Scientist: The target is a bacterial CBS domain-containing protein.

Target sequence: MKTIRDILAKKGPEVWVVGPDAPVLDALHYMAQKNVGALLVMKGDEVVGILSERDYARKVILKGRSSKDTPVKDIMTDRVLFVQPDIKVAEALALMTDKRIRHLPVLESGKPVGFVSIGDLVKAIIEDQKFVIEQLENYINIRW

Starting minibinder: SVRDKFDRVVEIFEEVAYAFKDDEDLDIYLRLTYRRRDGREVLKVVVFANSPSGWRAAVELLRRIREALQ

Co-folded model of the target and the binder:
């Protein structure tokens, strides 16, 4: 069964980070450069939140302020659920679905070692089904 | 510059979202991505609208983006 560790090994360990005092506009620019929909928000070594494009859009109305003048901490999601790398992909996806979250930071020994999206998990499940089919074909030694 | 276009699009989005703030069903958001095409950087703009007021806001948003980025 595929784990989050397996996804990070294939995807890469990159965690894109922003500070809580950074302007939201700069964070959006960074997301666009990295082609990601969310950033991990860190204050020093402490994970303090997640900033997503979707949450930004929903919160801009409530603040009545521009992203240029709004710090990340004012609109970030500050209730962050973490997983360890050995959690199974299906379990992580179930957690995301149950808690209605789209991004999941991965901690090991108190340190961020990865950051996965619901899309990453779905992609991994799709690729896992393809891999199983290929292994069965090789085992049967298909001679058509 | 591509950053100037990015900032302008975000500004327009915020103005439009504010103009529709009293619509209780407003559901719209923006995905911006830098893409590289033929050795130059371009800005991809995708608008997601998930409600009737979101659709109206998206039409206005796209109109203003086109005018501003001509």
């Amino acid at each position: 069964m595929k784990t989050i560790r397996d996804i990070l090994a294939k995807k890469g360990p990159e965690v894109w980070v922003v500070g809580p005092d950074a302007p939201v506009l700069d964070a959006l620019h960074y997301m666009a450069q990295k082609n990601v929909g969310a950033l991990l928000v860190m204050k020093g070594d402490e994970v303090v939140g997640i900033l997503s494009e979707r949450d930004y859009a929903r919160k801009v109305i409530l603040k009545g302020r521009s992203s240029k003048d709004t710090p990340v901490k004012d609109i970030m999601t500050d209730r962050v659920l973490f997983v360890q790398p050995d959690i199974k992909v299906a379990e992580a996806l179930a957690l995301m679905t149950d808690k209605r979250i789209r991004h999941l930071p991965v901690l090991e020994s108190g340190k961020p070692v990865g950051f996965v999206s619901i899309g990453d998990l779905v992609k991994a499940i799709i690729e896992d089904q393809k891999f199983v089919i290929e292994q069965l074909e090789n085992y049967i030694n298909i001679r058509w | 510059s591509v950053r100037d276009k990015f900032d302008r699009v975000v500004e327009i989005f915020e103005e439009v979202a504010y103009a529709f703030k009293d619509d209780e069903d407003l559901d719209i958001y923006l995905r911006l991505t830098y893409r590289r095409r033929d050795g130059r950087e371009v800005l991809k703009v995708v608008v997601f609208a998930n409600s009737p007021s979101g659709w109206r806001a998206a039409v206005e948003l796209l109109r203003r983006i086109r005018e501003a980025l001509q």

Colleague: All the structures and effects on binding discussed here come from computer prediction, not from laboratory measurement.

Scientist: Take binder Trp55 to Glu, in the second helix, where the tryptophan has no steady contact with the target. Is this variant an improvement over the starting design?

Colleague: Yes, a predicted improvement, so it becomes the template, the design that further swaps build on. The binder settles into a different pose, but the glutamate makes no steady contact either, so the contacts don't explain the gain.

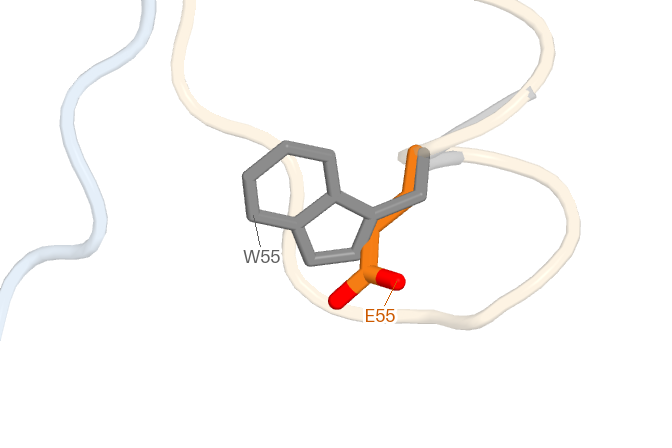
Binder Trp55 to Glu, with the old binder laid onto the new pose, the old side chain gray and the new orange; target residues, blue in close-ups, are too distant to appear. The close-ups each come from a single predicted structure, whose polar contacts are dashed; the description keeps to bonds found in a majority of the models.

Scientist: Binder Val45, in the second strand, just grazes target Asn138. Would Val45 to His be a gain or a loss?

Colleague: A large predicted loss. The binder no longer has a reliable placement on the target. Valine is hydrophobic and well suited to strands, so a bigger, more polar ring may disturb the binder's own packing.

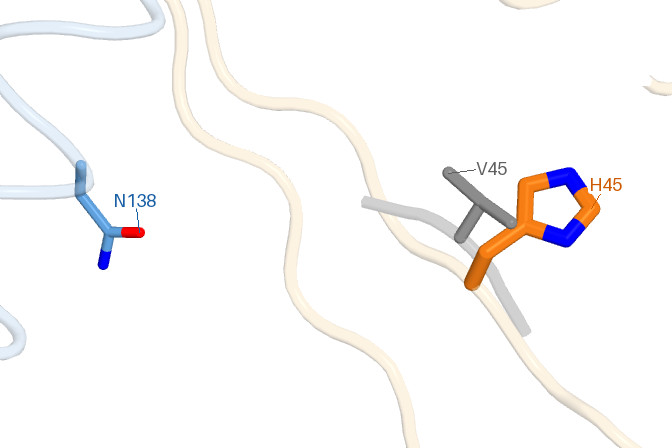
Binder Val45 to His, beside target Asn138.

Scientist: Quick question: does Ile65 to Phe make it bind better? That isoleucine, in the binder's second helix, has no consistent target contact.

Colleague: No, it's predicted to bind worse. The phenylalanine finds no steady partner, and the pose shifts. Binder Phe13, Glu14 and Tyr29 lose their packing against target Ala57, Val60 and Arg54, respectively. The bulkier ring may be unsettling the interface indirectly.

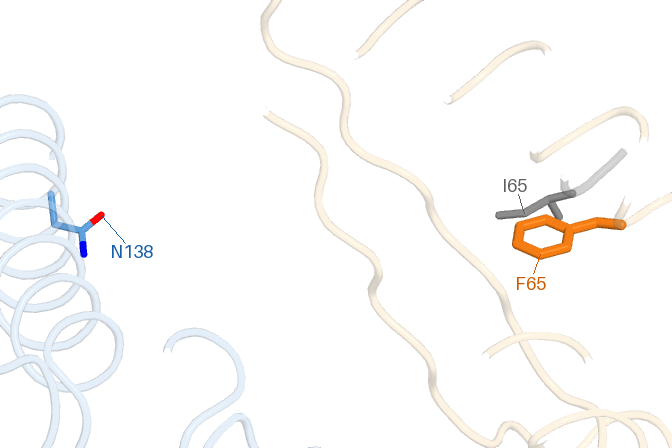
Binder Ile65 to Phe, shown with target Asn138.

Scientist: Glu14, in the binder's first helix, hydrogen-bonds to target Tyr56 and to Ser67's side chain and backbone, and rests against Tyr56 and Val60. In what direction, if any, would Glu14 to Trp move binding?

Colleague: Sharply downward in the prediction, with no convincing bound arrangement. A carboxylate can accept several hydrogen bonds at once. Tryptophan can't take over that job, and probably crowds the site too.

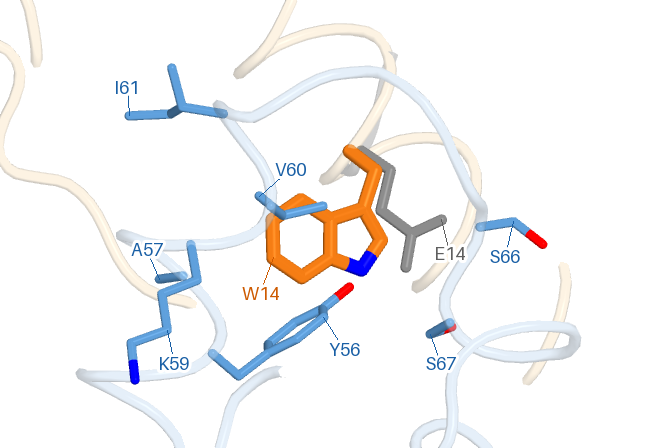
Binder Glu14 to Trp, laid onto the earlier pose, among target residues including Tyr56, Val60 and Ser67.

Scientist: Binder Leu43, in the second strand, brushes target Asn138 and Tyr139. Should Leu43 to Asp go into an affinity-maturation round?

Colleague: No; it seems to undermine modelled binding severely, and the binder's position becomes uncertain. The old contacts are faint, so the likelier cost is putting a charge where the fold needs a hydrophobic side chain.

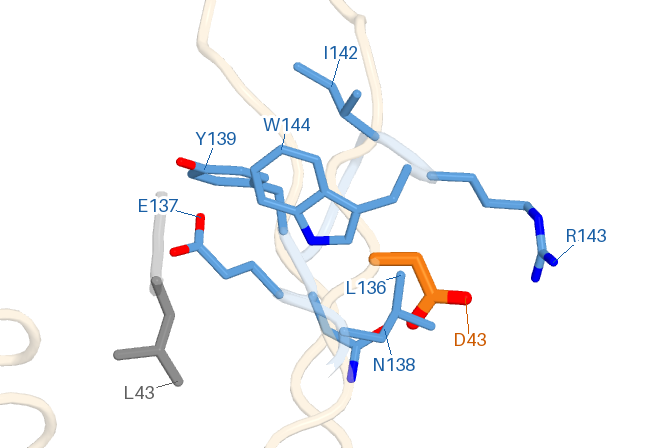
Binder Leu43 to Asp, laid onto the earlier pose, near target residues including Asn138, Tyr139 and Trp144.

Scientist: Binder Phe6, in the first helix, lies against target Leu25, Leu28, His29 and Ala32. Does Phe6 to Tyr improve on the template?

Colleague: No, it's a predicted step backward. Tyrosine hydrogen-bonds to the target backbone at Leu28 and His29 but loses Leu25. As the pose shifts, binder Phe13 trades target Ala57 for Ile61, and binder Tyr18 reaches target Gly64, while binder Glu14 and Tyr29 stop packing against target Val60 and Arg54. Accommodating the hydroxyl may cost more than its bonds return.

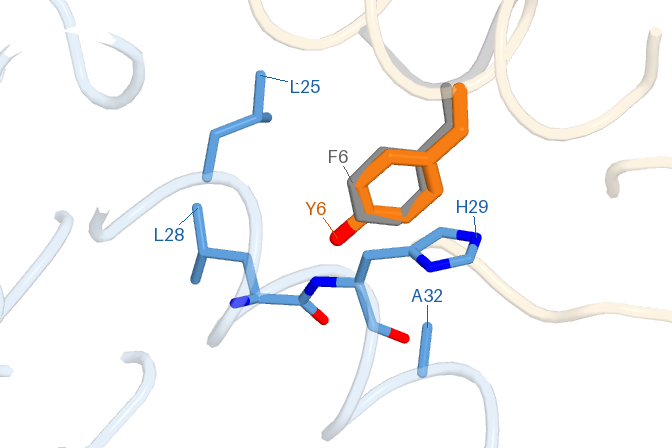
Binder Phe6 to Tyr, with target Leu25, Leu28, His29 and Ala32.

Scientist: Back to binder Val45 and its light touch on target Asn138. Would Val45 to Asn be a gain or a loss?

Colleague: A heavy loss, as computed, leaving no trustworthy pose. Asparagine is close to valine in size, so bulk alone can't account for both this and histidine. The position probably needs a nonpolar residue that favors strands.

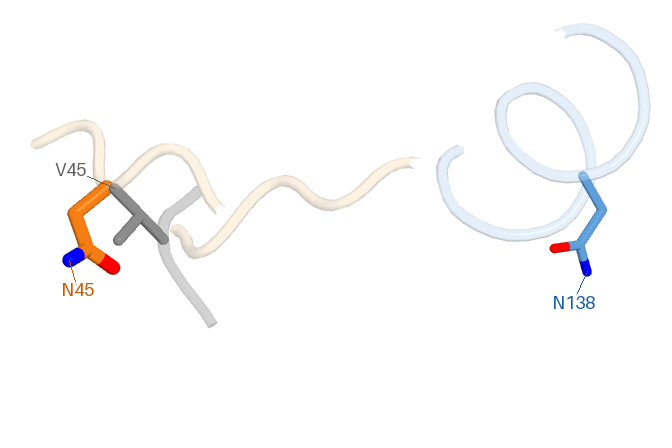
Binder Val45 to Asn, beside target Asn138.

Scientist: Does Leu43 to Ile make the binder bind better? That's the strand leucine skimming target Asn138 and Tyr139.

Colleague: Yes, predicted binding goes up, and Ile43 joins Glu55 in the template. In a shifted pose, the isoleucine meets target Trp144. Binder Asp7 gains a hydrogen bond to target His29, although binder Phe6 and Tyr34 give up packing against target Leu25 and His29, respectively. Unlike aspartate, isoleucine keeps the position hydrophobic, and its branching near the backbone may steady the strand.

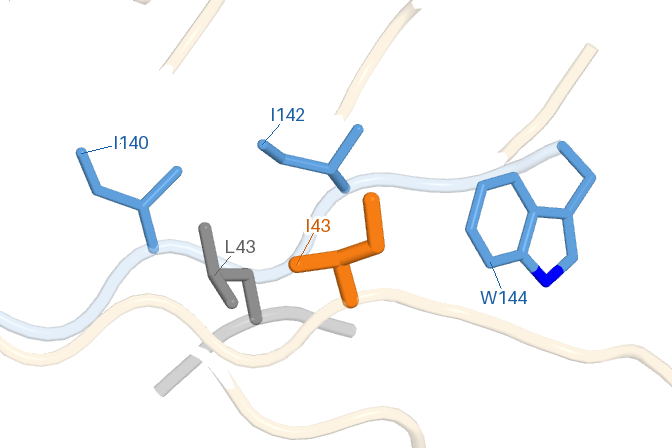
Binder Leu43 to Ile, with target Ile140, Ile142 and Trp144.

Scientist: Binder Phe6 now sits against target Leu28, His29 and Ala32. Which way, if any, would Phe6 to Leu move binding?

Colleague: Downward, by prediction. Leucine keeps only target His29, and the pose shifts, bringing binder Tyr18 onto target Gly64. Together with the tyrosine result, this suggests the patch prefers a broad ring without a polar tip.

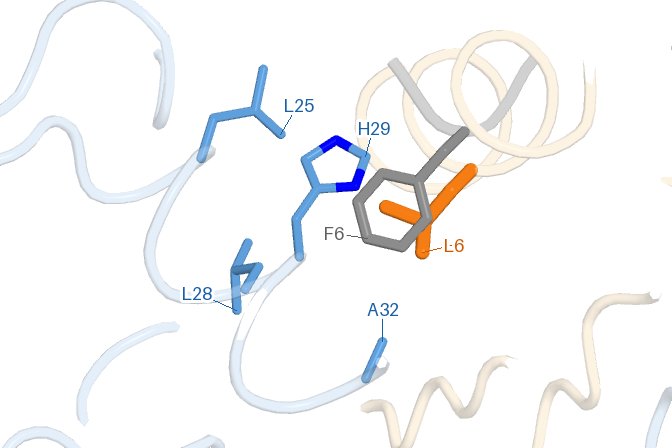
Binder Phe6 to Leu, with target Leu25, Leu28, His29 and Ala32.

Scientist: Asn50 is in a binder loop, without lasting target contact. Does Asn50 to Asp belong in affinity maturation?

Colleague: No; it's expected to weaken binding greatly. Aspartate makes no steady contact either, but the pose moves and binder Leu62 comes away from target Ile140. The added charge might alter the loop, though the contacts hardly explain so large a drop.

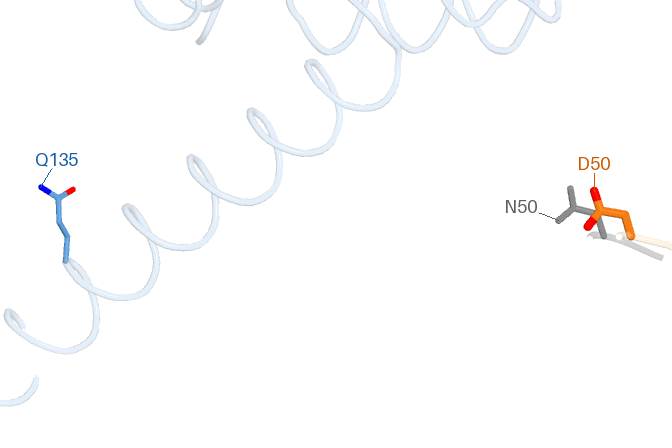
Binder Asn50 to Asp, shown with target Gln135.

Scientist: Its neighbor Ala49, in the binder's second strand, also lacks a steady target partner. Is the Ala49 to Leu variant an improvement?

Colleague: No, modelled binding takes a step back. Leucine doesn't engage the target, and the loss comes despite a new salt bridge from binder Asp27 to target Arg54. The contacts leave the cause unclear.

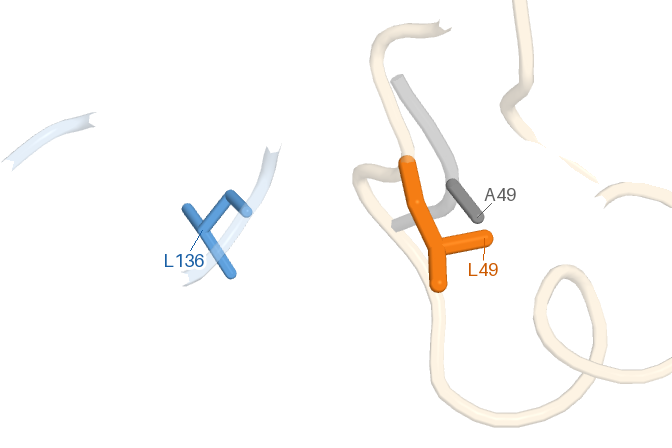
Binder Ala49 to Leu, shown with target Leu136.

Scientist: In the template, binder Asp27 sits in a loop with no stable target contact. Is Asp27 to Asn a gain or a loss?

Colleague: A predicted loss. Asparagine has no steady partner either, while binder Tyr29 picks up target Ala57. The negative charge may help attract the target's nearby arginines from a distance, but no direct contact in the template establishes that.

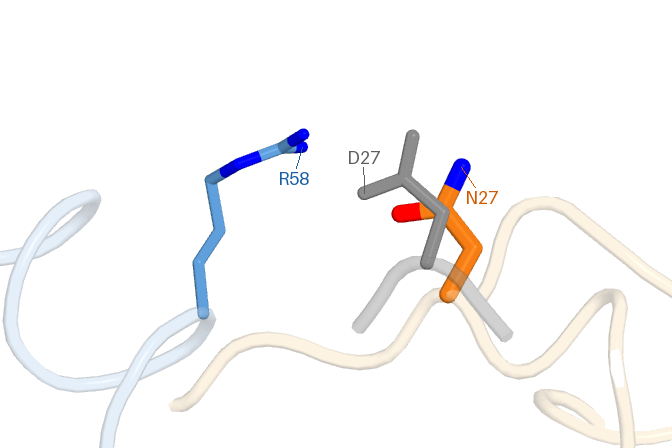
Binder Asp27 to Asn, shown with target Arg58.

Scientist: Binder Ala17, in the first helix, touches target Ile61. Does Ala17 to Leu make binding stronger?

Colleague: Yes, computed binding goes up, and Leu17 enters the template. It contacts the same target Ile61, and binder Tyr29 gains a hydrogen bond to target Arg54. The longer side chain probably covers that hydrophobic isoleucine more fully than a methyl group can.

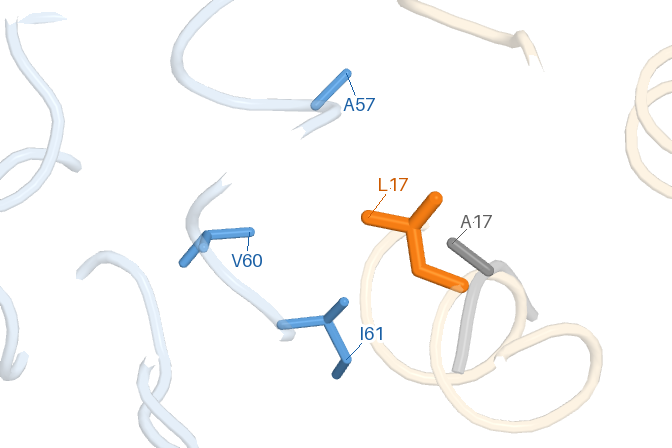
Binder Ala17 to Leu, with target Ala57, Val60 and Ile61.

Scientist: Binder Leu30, in the first strand, only brushes target Glu53. In what direction, if any, would Leu30 to Phe take binding?

Colleague: Steeply downward, as modelled. The ring reaches target Tyr56, Ala57 and Ile61, but the pose shifts and binder Phe13 loses target Tyr56 and Ala57. Binder Asp7 also loses its bond to target His29, though binder Tyr18 and Tyr34 pick up target Gly64 and His29. The new ring seems to compete for a surface that Phe13 already occupies.

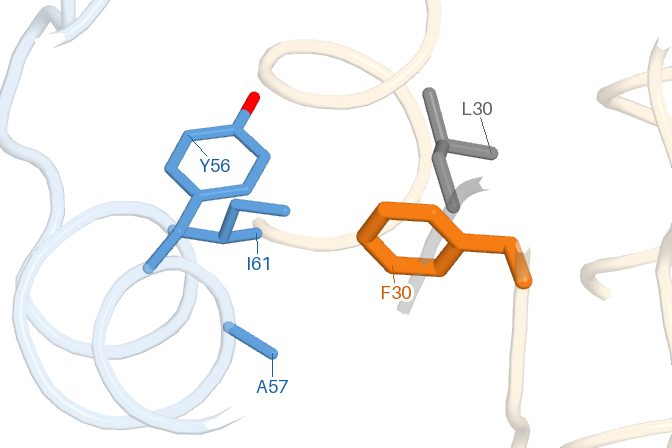
Binder Leu30 to Phe, with target Tyr56, Ala57 and Ile61.

Scientist: Arg3, early in the binder's first helix, forms a salt bridge with target Asp26 and leans on His29. Should Arg3 to Ser go into the maturation round?

Colleague: No; predicted binding suffers badly, and no dependable pose emerges. Serine is short and uncharged, so it probably can neither pair with the aspartate nor cover the histidine.

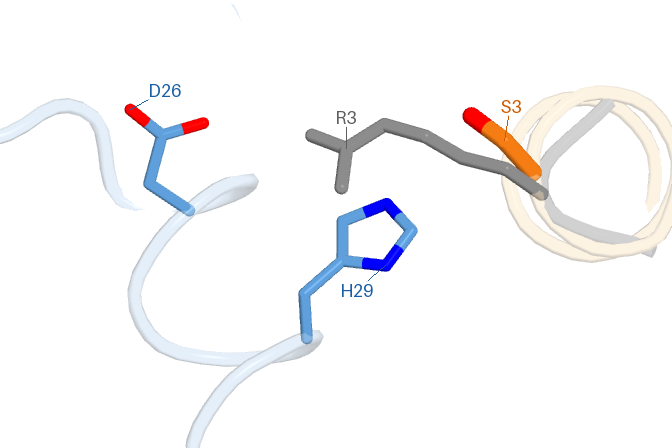
Binder Arg3 to Ser, laid onto the earlier pose, with target Asp26 and His29.

Scientist: Binder Tyr29, in the first strand, lies along target Arg54 and hydrogen-bonds to it. Is Tyr29 to Glu an improvement over the template?

Colleague: No, it's a big predicted step backward, and the binder can't be placed with confidence. Glutamate could in principle pair with arginine, but it gives up the ring's packing surface and may be repelled by target Glu53 next door.

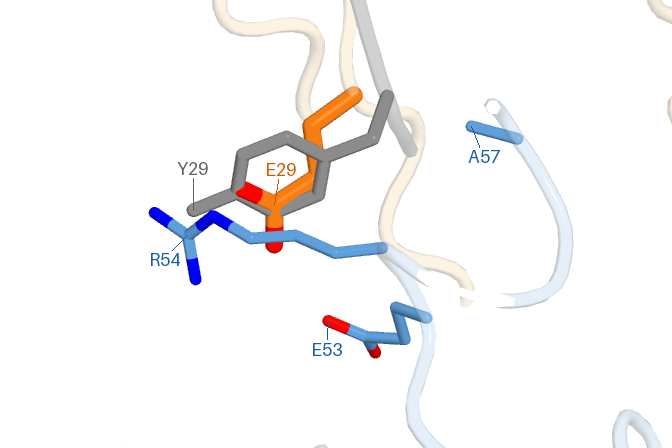
Binder Tyr29 to Glu, laid onto the earlier pose, with target Glu53, Arg54 and Ala57.

Scientist: Binder Ile28, in the same strand, has a marginal contact with target Ala57. Would Ile28 to Trp be a gain or a loss?

Colleague: Neither one; predicted binding is about the same, so the template keeps isoleucine. The pose shifts and binder Val45 meets target Ile140, but tryptophan still only grazes target Ala57. Its extra bulk apparently adds little to the interface.

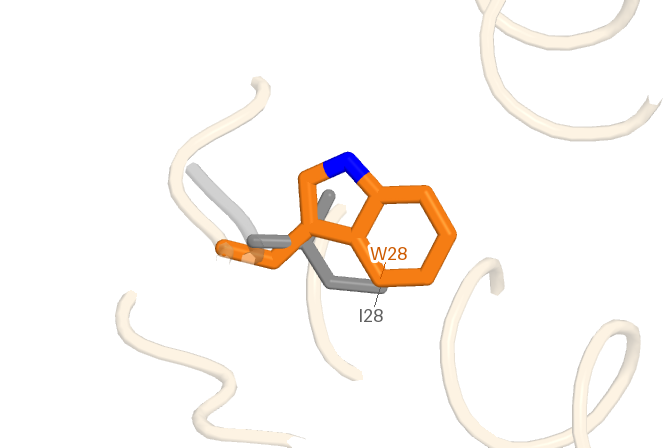
Binder Ile28 to Trp, with the old binder laid onto the new pose and no target residue near enough to draw.

Scientist: Binder Tyr34, further along that strand, hydrogen-bonds to target His29, rests on Ala32 and Gln33, and shares a backbone hydrogen bond with Ala32. Does Tyr34 to Phe make it bind better?

Colleague: No, it's expected to bind worse. Phenylalanine keeps the backbone bond and packs against target His29, Ala32 and Gln33. But the histidine loses its hydrogen bonds from both this position and binder Asp7, which suggests the hydroxyl supports a small polar network.

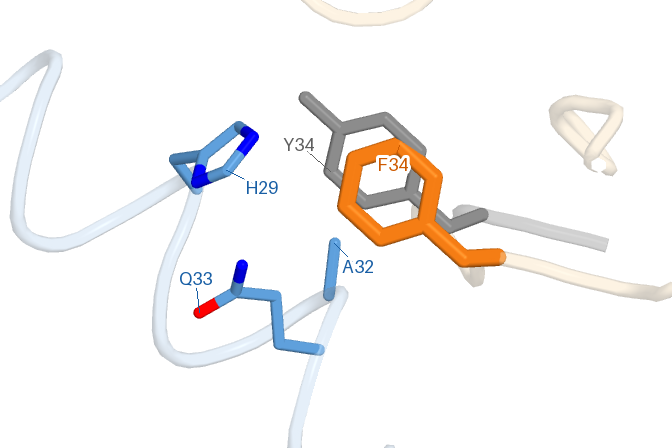
Binder Tyr34 to Phe, with target His29, Ala32 and Gln33.

Scientist: Binder Leu32, also in the first strand, lightly touches target Ala32 and Glu53. Where, if anywhere, would Leu32 to Trp move binding?

Colleague: Downward in the prediction. Tryptophan settles against target Ala32. Binder Asp27 gains a salt bridge to target Arg54, and binder Arg31 and Tyr34 gain packing against target Gly37 and His29. However, binder Asp7 and Tyr29 lose their hydrogen bonds to target His29 and Arg54, and binder Val10 leaves target Leu28. The large ring probably disrupts more useful contacts than it creates.

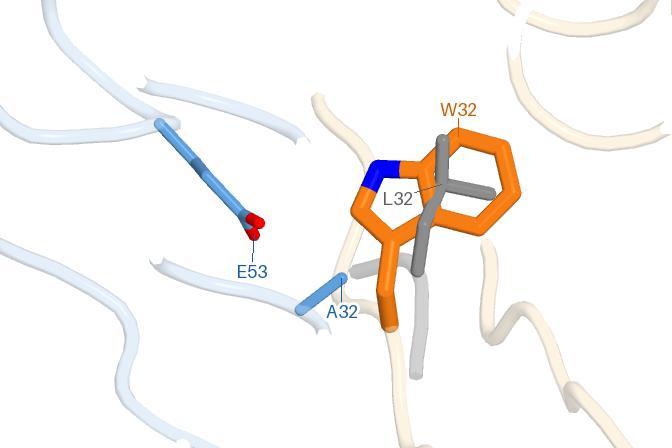
Binder Leu32 to Trp, with target Ala32 and Glu53.

Scientist: Which design ranks highest overall?

Colleague: The one carrying Trp55 to Glu, Leu43 to Ile and Ala17 to Leu. It's predicted to bind far better than the starting design, and its interface is modelled with confidence.

Final sequence: SVRDKFDRVVEIFEEVLYAFKDDEDLDIYLRLTYRRRDGREVIKVVVFANSPSGERAAVELLRRIREALQ

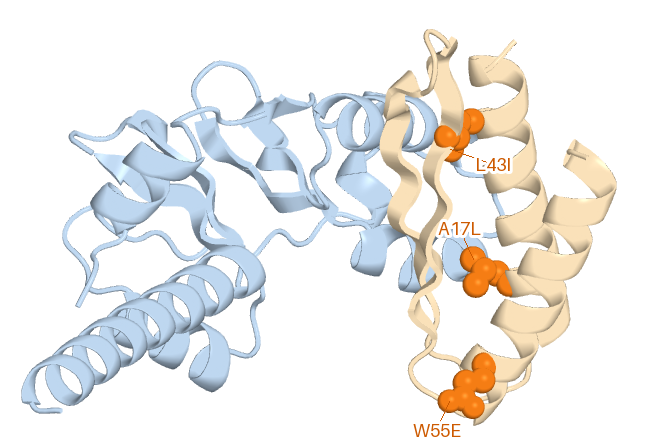
The whole final complex, with the target pale blue, the binder pale orange and the side chains that differ from the start as orange spheres.

Scientist: So what does this target want from a binder?

Colleague: The predictions favor a binder that holds two helical patches. On the first, target Asp26 wants a long positive partner, binder Arg3. Target Leu25, Leu28 and Ala32 take nonpolar cover from binder Phe6 and Val10, and target His29 takes hydrogen bonds from binder Asp7 and Tyr34. In the adjoining loop, target Asn35 bonds to binder Thr33.

On the second patch, they favor binder Phe13 against target Tyr56 and Ala57, and the sizeable side chains of binder Leu17 and Tyr18 against target Ile61. Around those, binder Glu14 hydrogen-bonds to target Tyr56 and Ser67, binder Tyr29 offers packing and a hydrogen bond to target Arg54, and binder Arg31 pairs with target Glu53.

Elsewhere in the binder, they favor branched hydrophobic residues at strand positions 43 and 45, along with Glu55, Asp27 and Asn50, whose roles are less clear. They argue against polar swaps at those strand positions, against losing Tyr34's hydroxyl or adding one to Phe6, and against extra bulk at binder positions 14, 30, 32, 49 and 65, even where it brings new contacts.